# A minibinder at the cleft of bacterial dihydrofolate reductase

The cleft of bacterial dihydrofolate reductase poses a mixed chemical problem. Aromatic and aliphatic side chains offer surface to bury, while the surrounding loops carry acidic residues and backbone groups that cost energy to strip of water. A 65-residue minibinder has to accommodate both. The structures described here, and every verdict on binding, come from computational prediction and not from measurement.

Target sequence: MHGRVFIAVSLDGFIARKDGSLDWLPGSDGASDQPAEDFGYQQFMDGIDVLVMGRHTFETVLSFGTWPYGDKRVIVLSSQLISLPDDLPVSVEVRNSSPTQLFRDLASEDLHNAYIDGGITIQRFLAAGLIDELIITRIPTLIGEGLPLFGALAQDIPLQHRETRTFENGFVQSRYAVQSAVSSD

Starting binder: QRIKLSKKERKKERKKLKNVLKQFLKHQSLEHKFVFIYLLSEFMKYFTNKEIEEAYEEVVKELNQ

This is the structural model for those sequences.
């Protein structure tokens, strides 16, 4: 079972501004209409067997009113009861499980690649040693404070750089393997 | 190129587009950046860049009251 991350972040490491201001997101004013470039998202998604996200991430995705994951298997990690809308695919489910127990269960189902989404959920899986790959897209903005992508770690986690791509809009995307996750020793 | 819709279907899709724009702007989070880009690319099958910009400006005005 391999945990994989695909996420955008500010240059200085934040996934959201605390005050909810719009002025830091590229194209937030609508002048930059760039949906033709997907930054490798579809290729990444094609390799994913299951999405794993927290309750808040799930509720935000639901709020869009258009389900973006088709029939992909989605697991919402929550200790609270969540009422699933009737119009969601049957492949969407809620579990109350630790990251480690979830990965044991998914491995027993012959699943291989999990897309771990949401800052808090990513931090939990990374701290549990369950993330194998990080694909991080840095946007060309410094925001100085906010919700960080990464939290506290008990120890340093060494990474192996695999690839960096640059894009015309100033995005820089880097792919890393997590060395401790791929080592059996 | 663009998928043709009836007038009724087009109005319905435009309402969906505005909701996606509204929710993305309300959450203001890079966590959802690629989901947003994906959803927007699906709407580009029906709408021009200018039409999407017009919908975006409507949403910004609505959020600013």
């Amino acid at each position: 079972m391999h945990g994989r991350v695909f996420i955008a972040v500010s240059l200085d490491g934040f996934i959201a501004r605390k005050d909810g201001s719009l002025d830091w997101l590229p194209g937030s004013d609508g002048a930059s209409d760039q949906p033709a470039e997907d930054f490798g998202y579809q290729q990444f998604m094609d390799g994913i067997d299951v999405l794993v996200m927290g309750r808040h991430t799930f509720e935000t995705v639901l709020s869009f009113g258009t389900w973006p994951y088709g029939d992909k298997r989605v697991i919402v990690l929550s200790s609270q009861l969540i009422s699933l809308p009737d119009d969601l695919p049957v492949s969407v489910e809620v579990r109350n499980s630790s990251p480690t127990q979830l990965f044991r269960d998914l491995a027993s189902e012959d699943l291989h690649n999990a897309y771990i989404d949401g800052g808090i959920t990513i931090q939990r899986f990374l701290a549990a040693g369950l993330i194998d790959e990080l694909i991080i897209t840095r946007i060309p903005t410094l925001i100085g404070e906010g919700l960080p992508l990464f939290g506290a770690l008990a120890q340093d986690i060494p990474l192996q750089h695999r690839e960096t791509r640059t894009f015309e809009n100033g995005f820089v995307q880097s792919r890393y393997a997590v060395q401790s996750a791929v080592s059996s020793d | 190129q663009r998928i043709k819709l009836s007038k009724k279907e087009r109005k319905k899709e435009r309402k969906k587009l505005k909701n996606v724009l509204k929710q993305f702007l309300k959450h203001q989070s890079l966590e959802h950046k690629f989901v947003f880009i994906y959803l927007l690319s699906e709407f580009m099958k029906y709408f021009t860049n200018k039409e999407i910009e017009e919908a975006y400006e409507e949403v910004v005005k609505e959020l600013n009251q």

The binder has three helices, and the loop joining the first two reaches into the cleft. Each step mutates the baseline, the best design so far. Mutations always belong to the binder, and target residues are identified as such.

## Helix 3 and the central loop

Step 1 combines T48S and Y56R. T48 has no steady partner, while Y56 rests against target D29 and G30. The prediction is essentially unchanged, and the baseline stays. Neither new residue holds a contact, which suggests that the tyrosine contributes little.

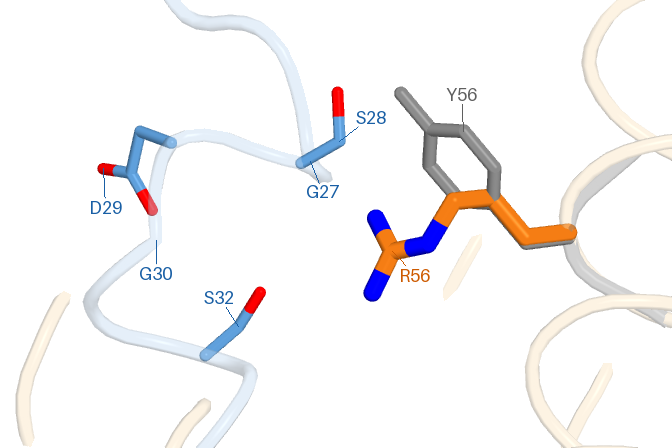
Y56R near target S28, D29 and G30, with the old side chain gray, the new one orange and target residues blue. Each close-up shows one of several predicted models, with close polar atoms joined by dashes; the text goes by what most predictions agree on, which may be fewer bonds.

Step 2 makes S29H, F43L and E53Q. S29 hydrogen-bonds to the backbone of target I15, while F43 and E53 only graze target T66 and G30. The design comes out far behind in the prediction. H29 leans on target A16 without that bond, and the other two make no steady contact. The imidazole may be too bulky for this turn, though it is not tested alone.

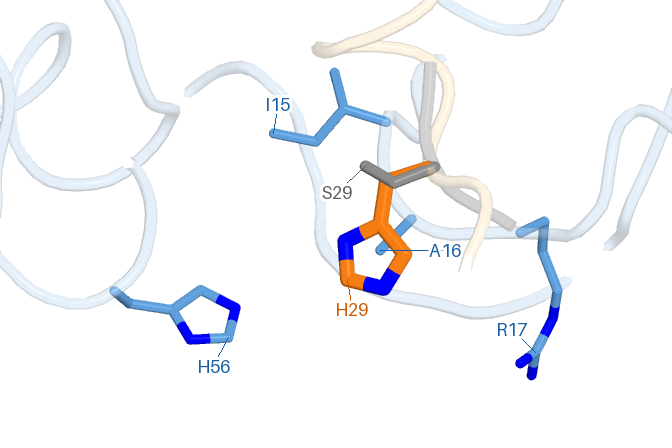
S29H beside target I15, A16 and R17.

Step 3 introduces L30I, H32N and L40A. L30 sits among target A8, V9, I15, W24 and I139, H32 lies against target T57, T60 and F64, and L40 has no regular partner. Predicted binding is much worse. The model cannot place the binder reliably, so contacts offer no explanation.

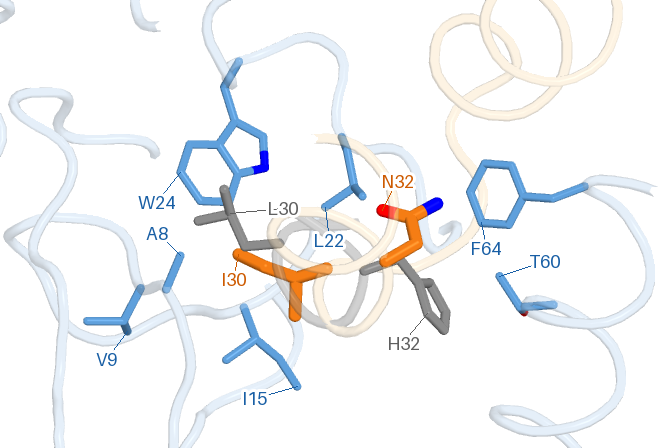
L30I and H32N with target A8, I15, W24, T60 and F64.

## Helix 1, the loop and the rim of the cleft

Step 4 brings Q23L, S29N and I37V. Q23 hydrogen-bonds to target S63, S29 bonds to the target I15 backbone, and I37 meets target F39. This variant falls far behind in the prediction. Both hydrogen bonds disappear, as do those from binder N19 to target S63 and F64, and V37 moves toward target W24 and D38. Lost polar anchoring is a plausible cause.

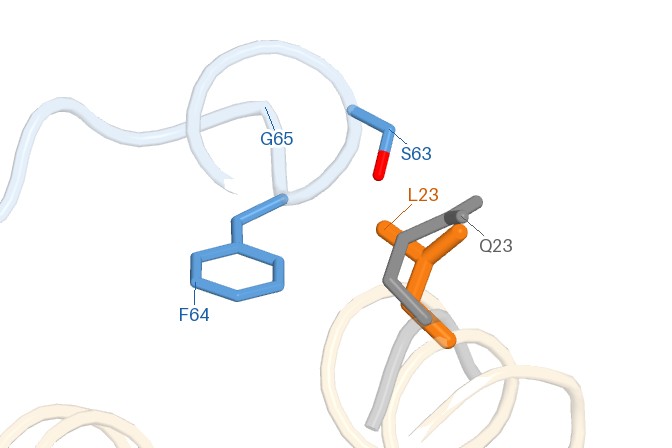
Q23L beside target S63, F64 and G65.

In step 5, the mutations are N19D, L30N and E31Q. N19 bonds to the backbone of target S63 and F64, L30 occupies its nonpolar pocket, and E31 bonds to the backbone of target G119. The design is predicted to bind much worse. N30 and Q31 find bonds to target F14 and T57, respectively, but the bonds of N19 and E31 are gone. Aspartate cannot donate to a backbone carbonyl as asparagine can, which may account for part of the loss.

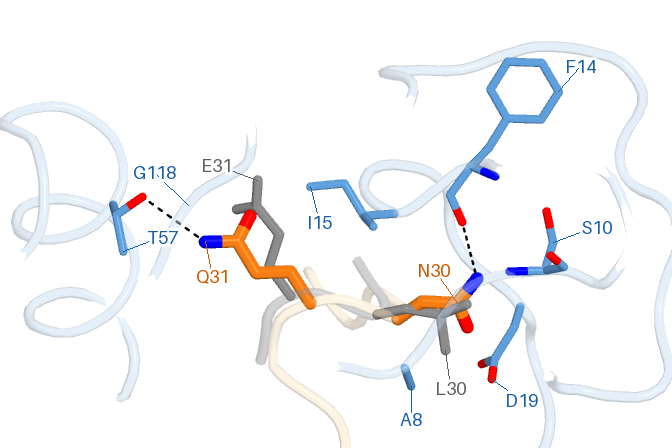
L30N and E31Q among target A8, F14, I15, T57 and G118.

Step 6 tries L25W, F43Y and E53D. Binder L25 contacts target L22, and the other two lie at the fringe. The result comes out behind in the prediction. W25 scarcely reaches target L22, and Y43 and D53 gain no firm contact. The indole may fit less well than leucine.

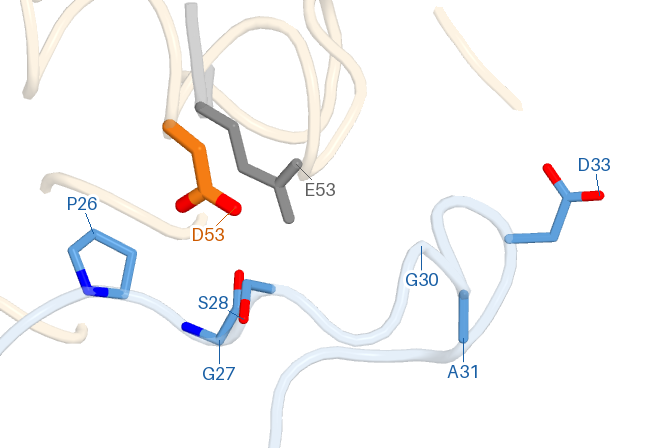
E53D near target G27, S28 and G30.

Step 7 joins L30G, E53M and Y56E, replacing the pocket leucine and two residues near target G30. The prediction is level with the baseline, which is retained. G30 of the binder makes backbone bonds with target A8 and I15, M53 touches target G30, and E56 bonds to target S28. Backbone pairing may matter more here than the leucine side chain, or the helix 3 contacts may compensate.

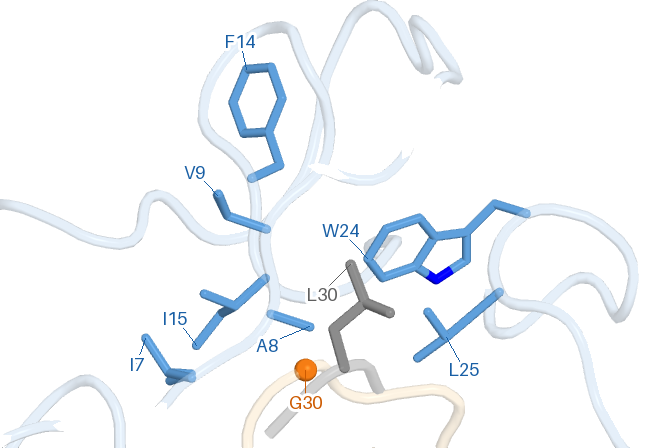
L30G with target A8, V9, I15 and W24.

## Helix 2 and its neighbors

Step 8 makes V35F, N49K and E53L. V35 nestles against target F64, P68 and Y69, while N49 and E53 brush target D33 and G30. Predicted binding drops sharply. F35 trades target Y69 for V61, K49 and L53 reach target L25, and binder N19 loses its bond to target S63. The larger ring may push the binder out of register despite the added contacts.

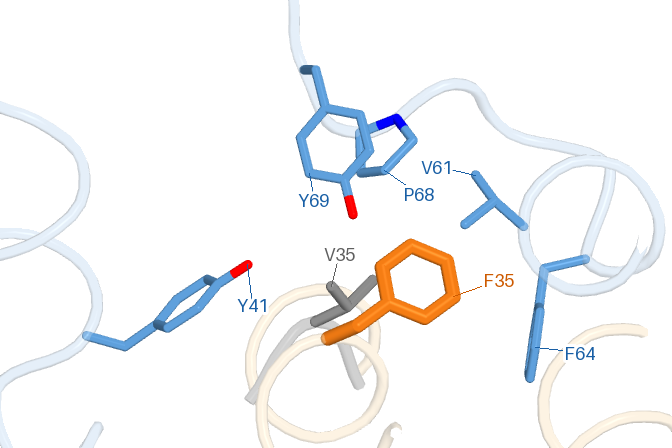
V35F among target V61, F64, P68 and Y69.

Step 9 combines Q23H, F24Y and Y38R. Q23 bonds to target S63, F24 skims target L25 and F64, and Y38 lies against target Y41 and P68. The prediction puts this design far behind. H23 bonds to the target S63 backbone, Y24 meets target F64, and R38 gives up target P68 while bonding to Q42. Binder N19 and H27 also lose contacts, so a disturbed helix 1 may be responsible.

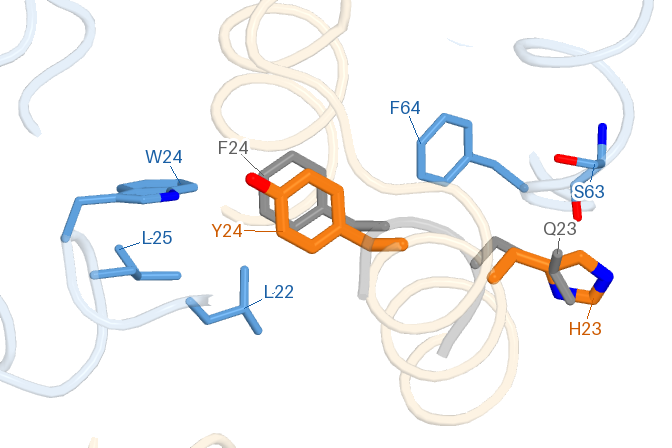
Q23H and F24Y near target L25, S63 and F64.

Step 10 introduces L25F, F34M and E57D. Binder L25 touches target L22, F34 is enclosed by target F6, I7, A8, F39, Y41 and T137, and E57 has no steady contact. The variant is predicted to bind worse. F25 moves to target G20, M34 loses target T137, and binder L30 slips from target A8 and I139. Flexible methionine may fill this aromatic pocket less well than a ring.

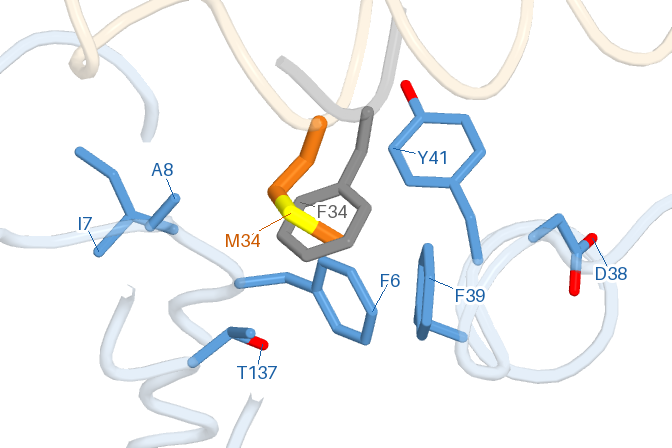
F34M among target F6, A8, F39, Y41 and T137.

Step 11 pairs Q28K with V35Y. Q28 bonds to the backbone of target G20 through L22, and V35 adjoins target F64, P68 and Y69. The pair comes out far behind in the prediction. No dependable binding geometry emerges, leaving the cause open, although both designs with an aromatic residue at 35 fare badly.

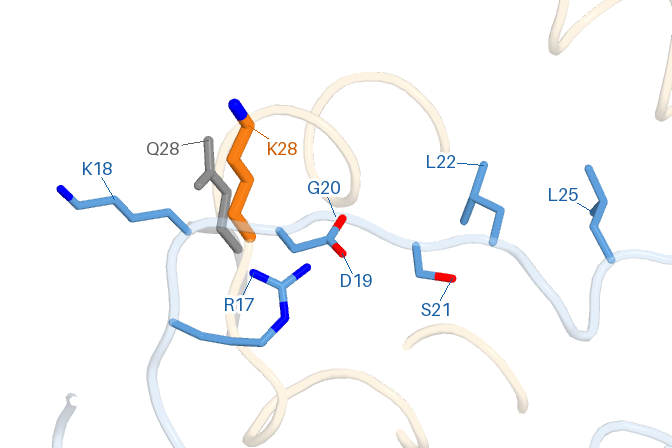
Q28K beside target G20, S21 and L22.

Step 12 applies F34M, L40Y and E53Q to the enclosed phenylalanine and two positions with little or no target contact. Computed binding is again much worse. M34 keeps only target F6, A8 and Y41, Y40 reaches target L25, and Q53 grazes target S28. Poorer pocket filling is a possible reason, as in step 10.

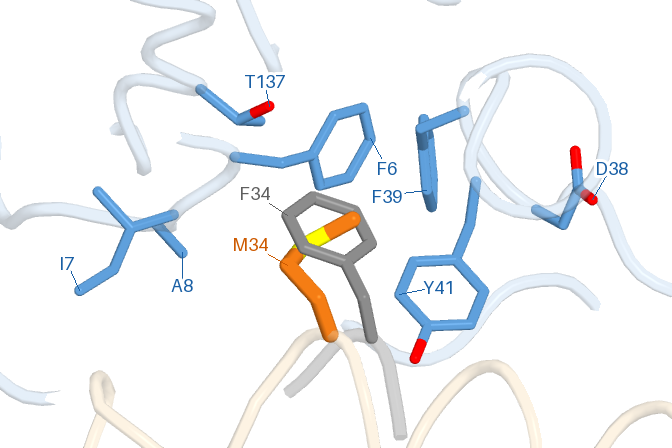
F34M with target F6, I7, A8, F39 and Y41.

Step 13 makes K33L and Y38H. K33 lies against target A8 and F171, and Y38 against target Y41 and P68. The design comes out ahead in the prediction and becomes the baseline, carrying both mutations forward. L33 keeps the same partners, while H38 retains target Y41. Leucine probably covers this nonpolar patch without the cost of burying a charge, but the two effects cannot be separated.

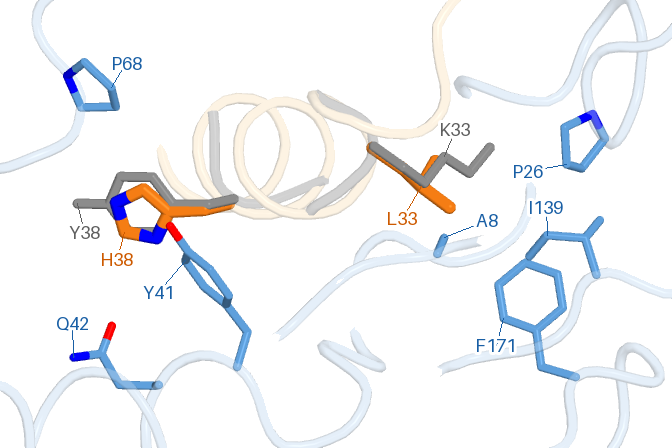
K33L and Y38H with target A8, Y41, P68 and F171.

## The aromatic pocket and the acidic loop

Step 14 tries Q28G, F34G and M44N. In this baseline, Q28 bonds to the backbone of target S21 and L22, F34 fills its pocket, and M44 has no steady partner. Predicted binding is about the same, so none is kept. The new residues make only glancing contacts, and the binder shifts, bringing its F24 against target L22, L25 and F64. That rearrangement may offset the emptied pocket.

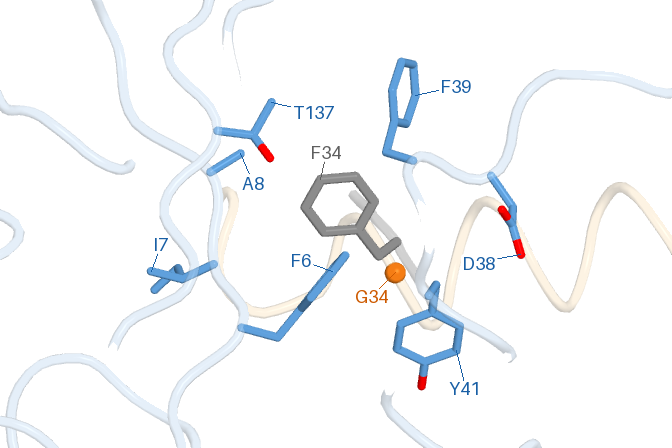
F34G among target F6, A8, F39 and Y41.

Step 15 couples F34G with N49Q, replacing the pocket ring and an asparagine without steady contacts. This design is predicted to bind far worse. G34 hardly reaches target Y41 and Y115, Q49 contacts little, and binder L33 loses target F171. Removing the ring appears costly unless other changes compensate, as they may in step 14.

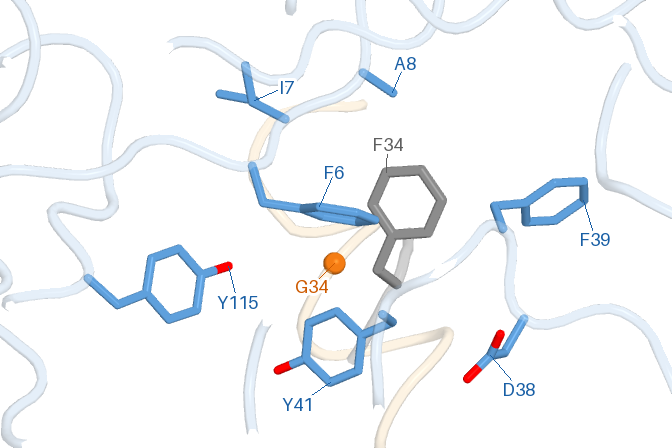
F34G with target F6, F39, Y41 and Y115.

Step 16 combines M44N, E53N and Y56R, all at positions lacking steady contacts in this baseline. The combination comes out ahead in the prediction, and all three are kept. N53 bonds to the backbone of target S28, binder N49 gains a bond to the target S32 backbone, and N44 and R56 touch only lightly. Less negative charge may help beside this acidic loop. However, M44N and Y56R each appear in earlier ties, and other neutral residues at 53 accompany no gain, so no single mutation earns the credit.

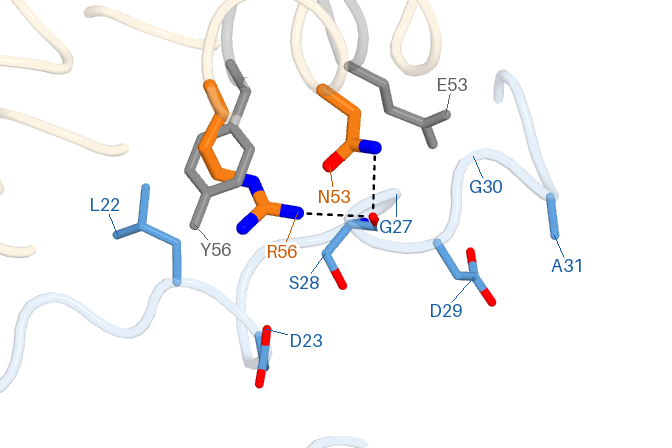
Y56R and E53N near target L22, D23, S28 and D29.

## The resulting complex

The best design is that of step 16, carrying K33L, Y38H, M44N, E53N and Y56R. It is predicted to bind better than the starting binder, with a confidently modelled interface.

Final binder: QRIKLSKKERKKERKKLKNVLKQFLKHQSLEHLFVFIHLLSEFNKYFTNKEINEAREEVVKELNQ

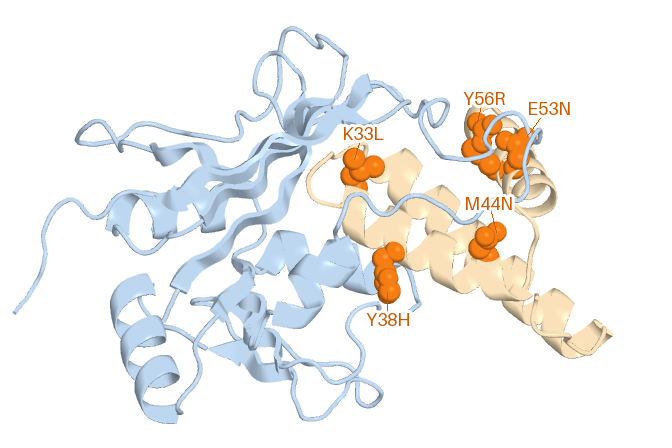
The whole complex, with the target pale blue, the binder pale orange and side chains that differ from the start as orange spheres.

## What the target wants

The predictions favor a largely nonpolar face on binder helix 2: leucine at 33 against target A8 and F171, phenylalanine at 34 in the aromatic pocket, and compact valine at 35 by target P68 and Y69. Histidine is accommodated at 38 beside target Y41.

Around that core, they favor preserving the hydrogen bonds from binder N19 and H27 to the target S63 region, from the backbone at 30 to target I15, and from E31 to target G119. Leucine suits position 30, although glycine is tolerated in one combination. On helix 3, asparagines at 49 and 53 pair with the backbone of the target's acidic loop.

Designs predicted to bind worse include those with larger residues at 29, aromatics at 25 or 35, methionine at 34, or replacements for Q23. These mutations are all tested alongside others, so each is a caution and not an isolated effect.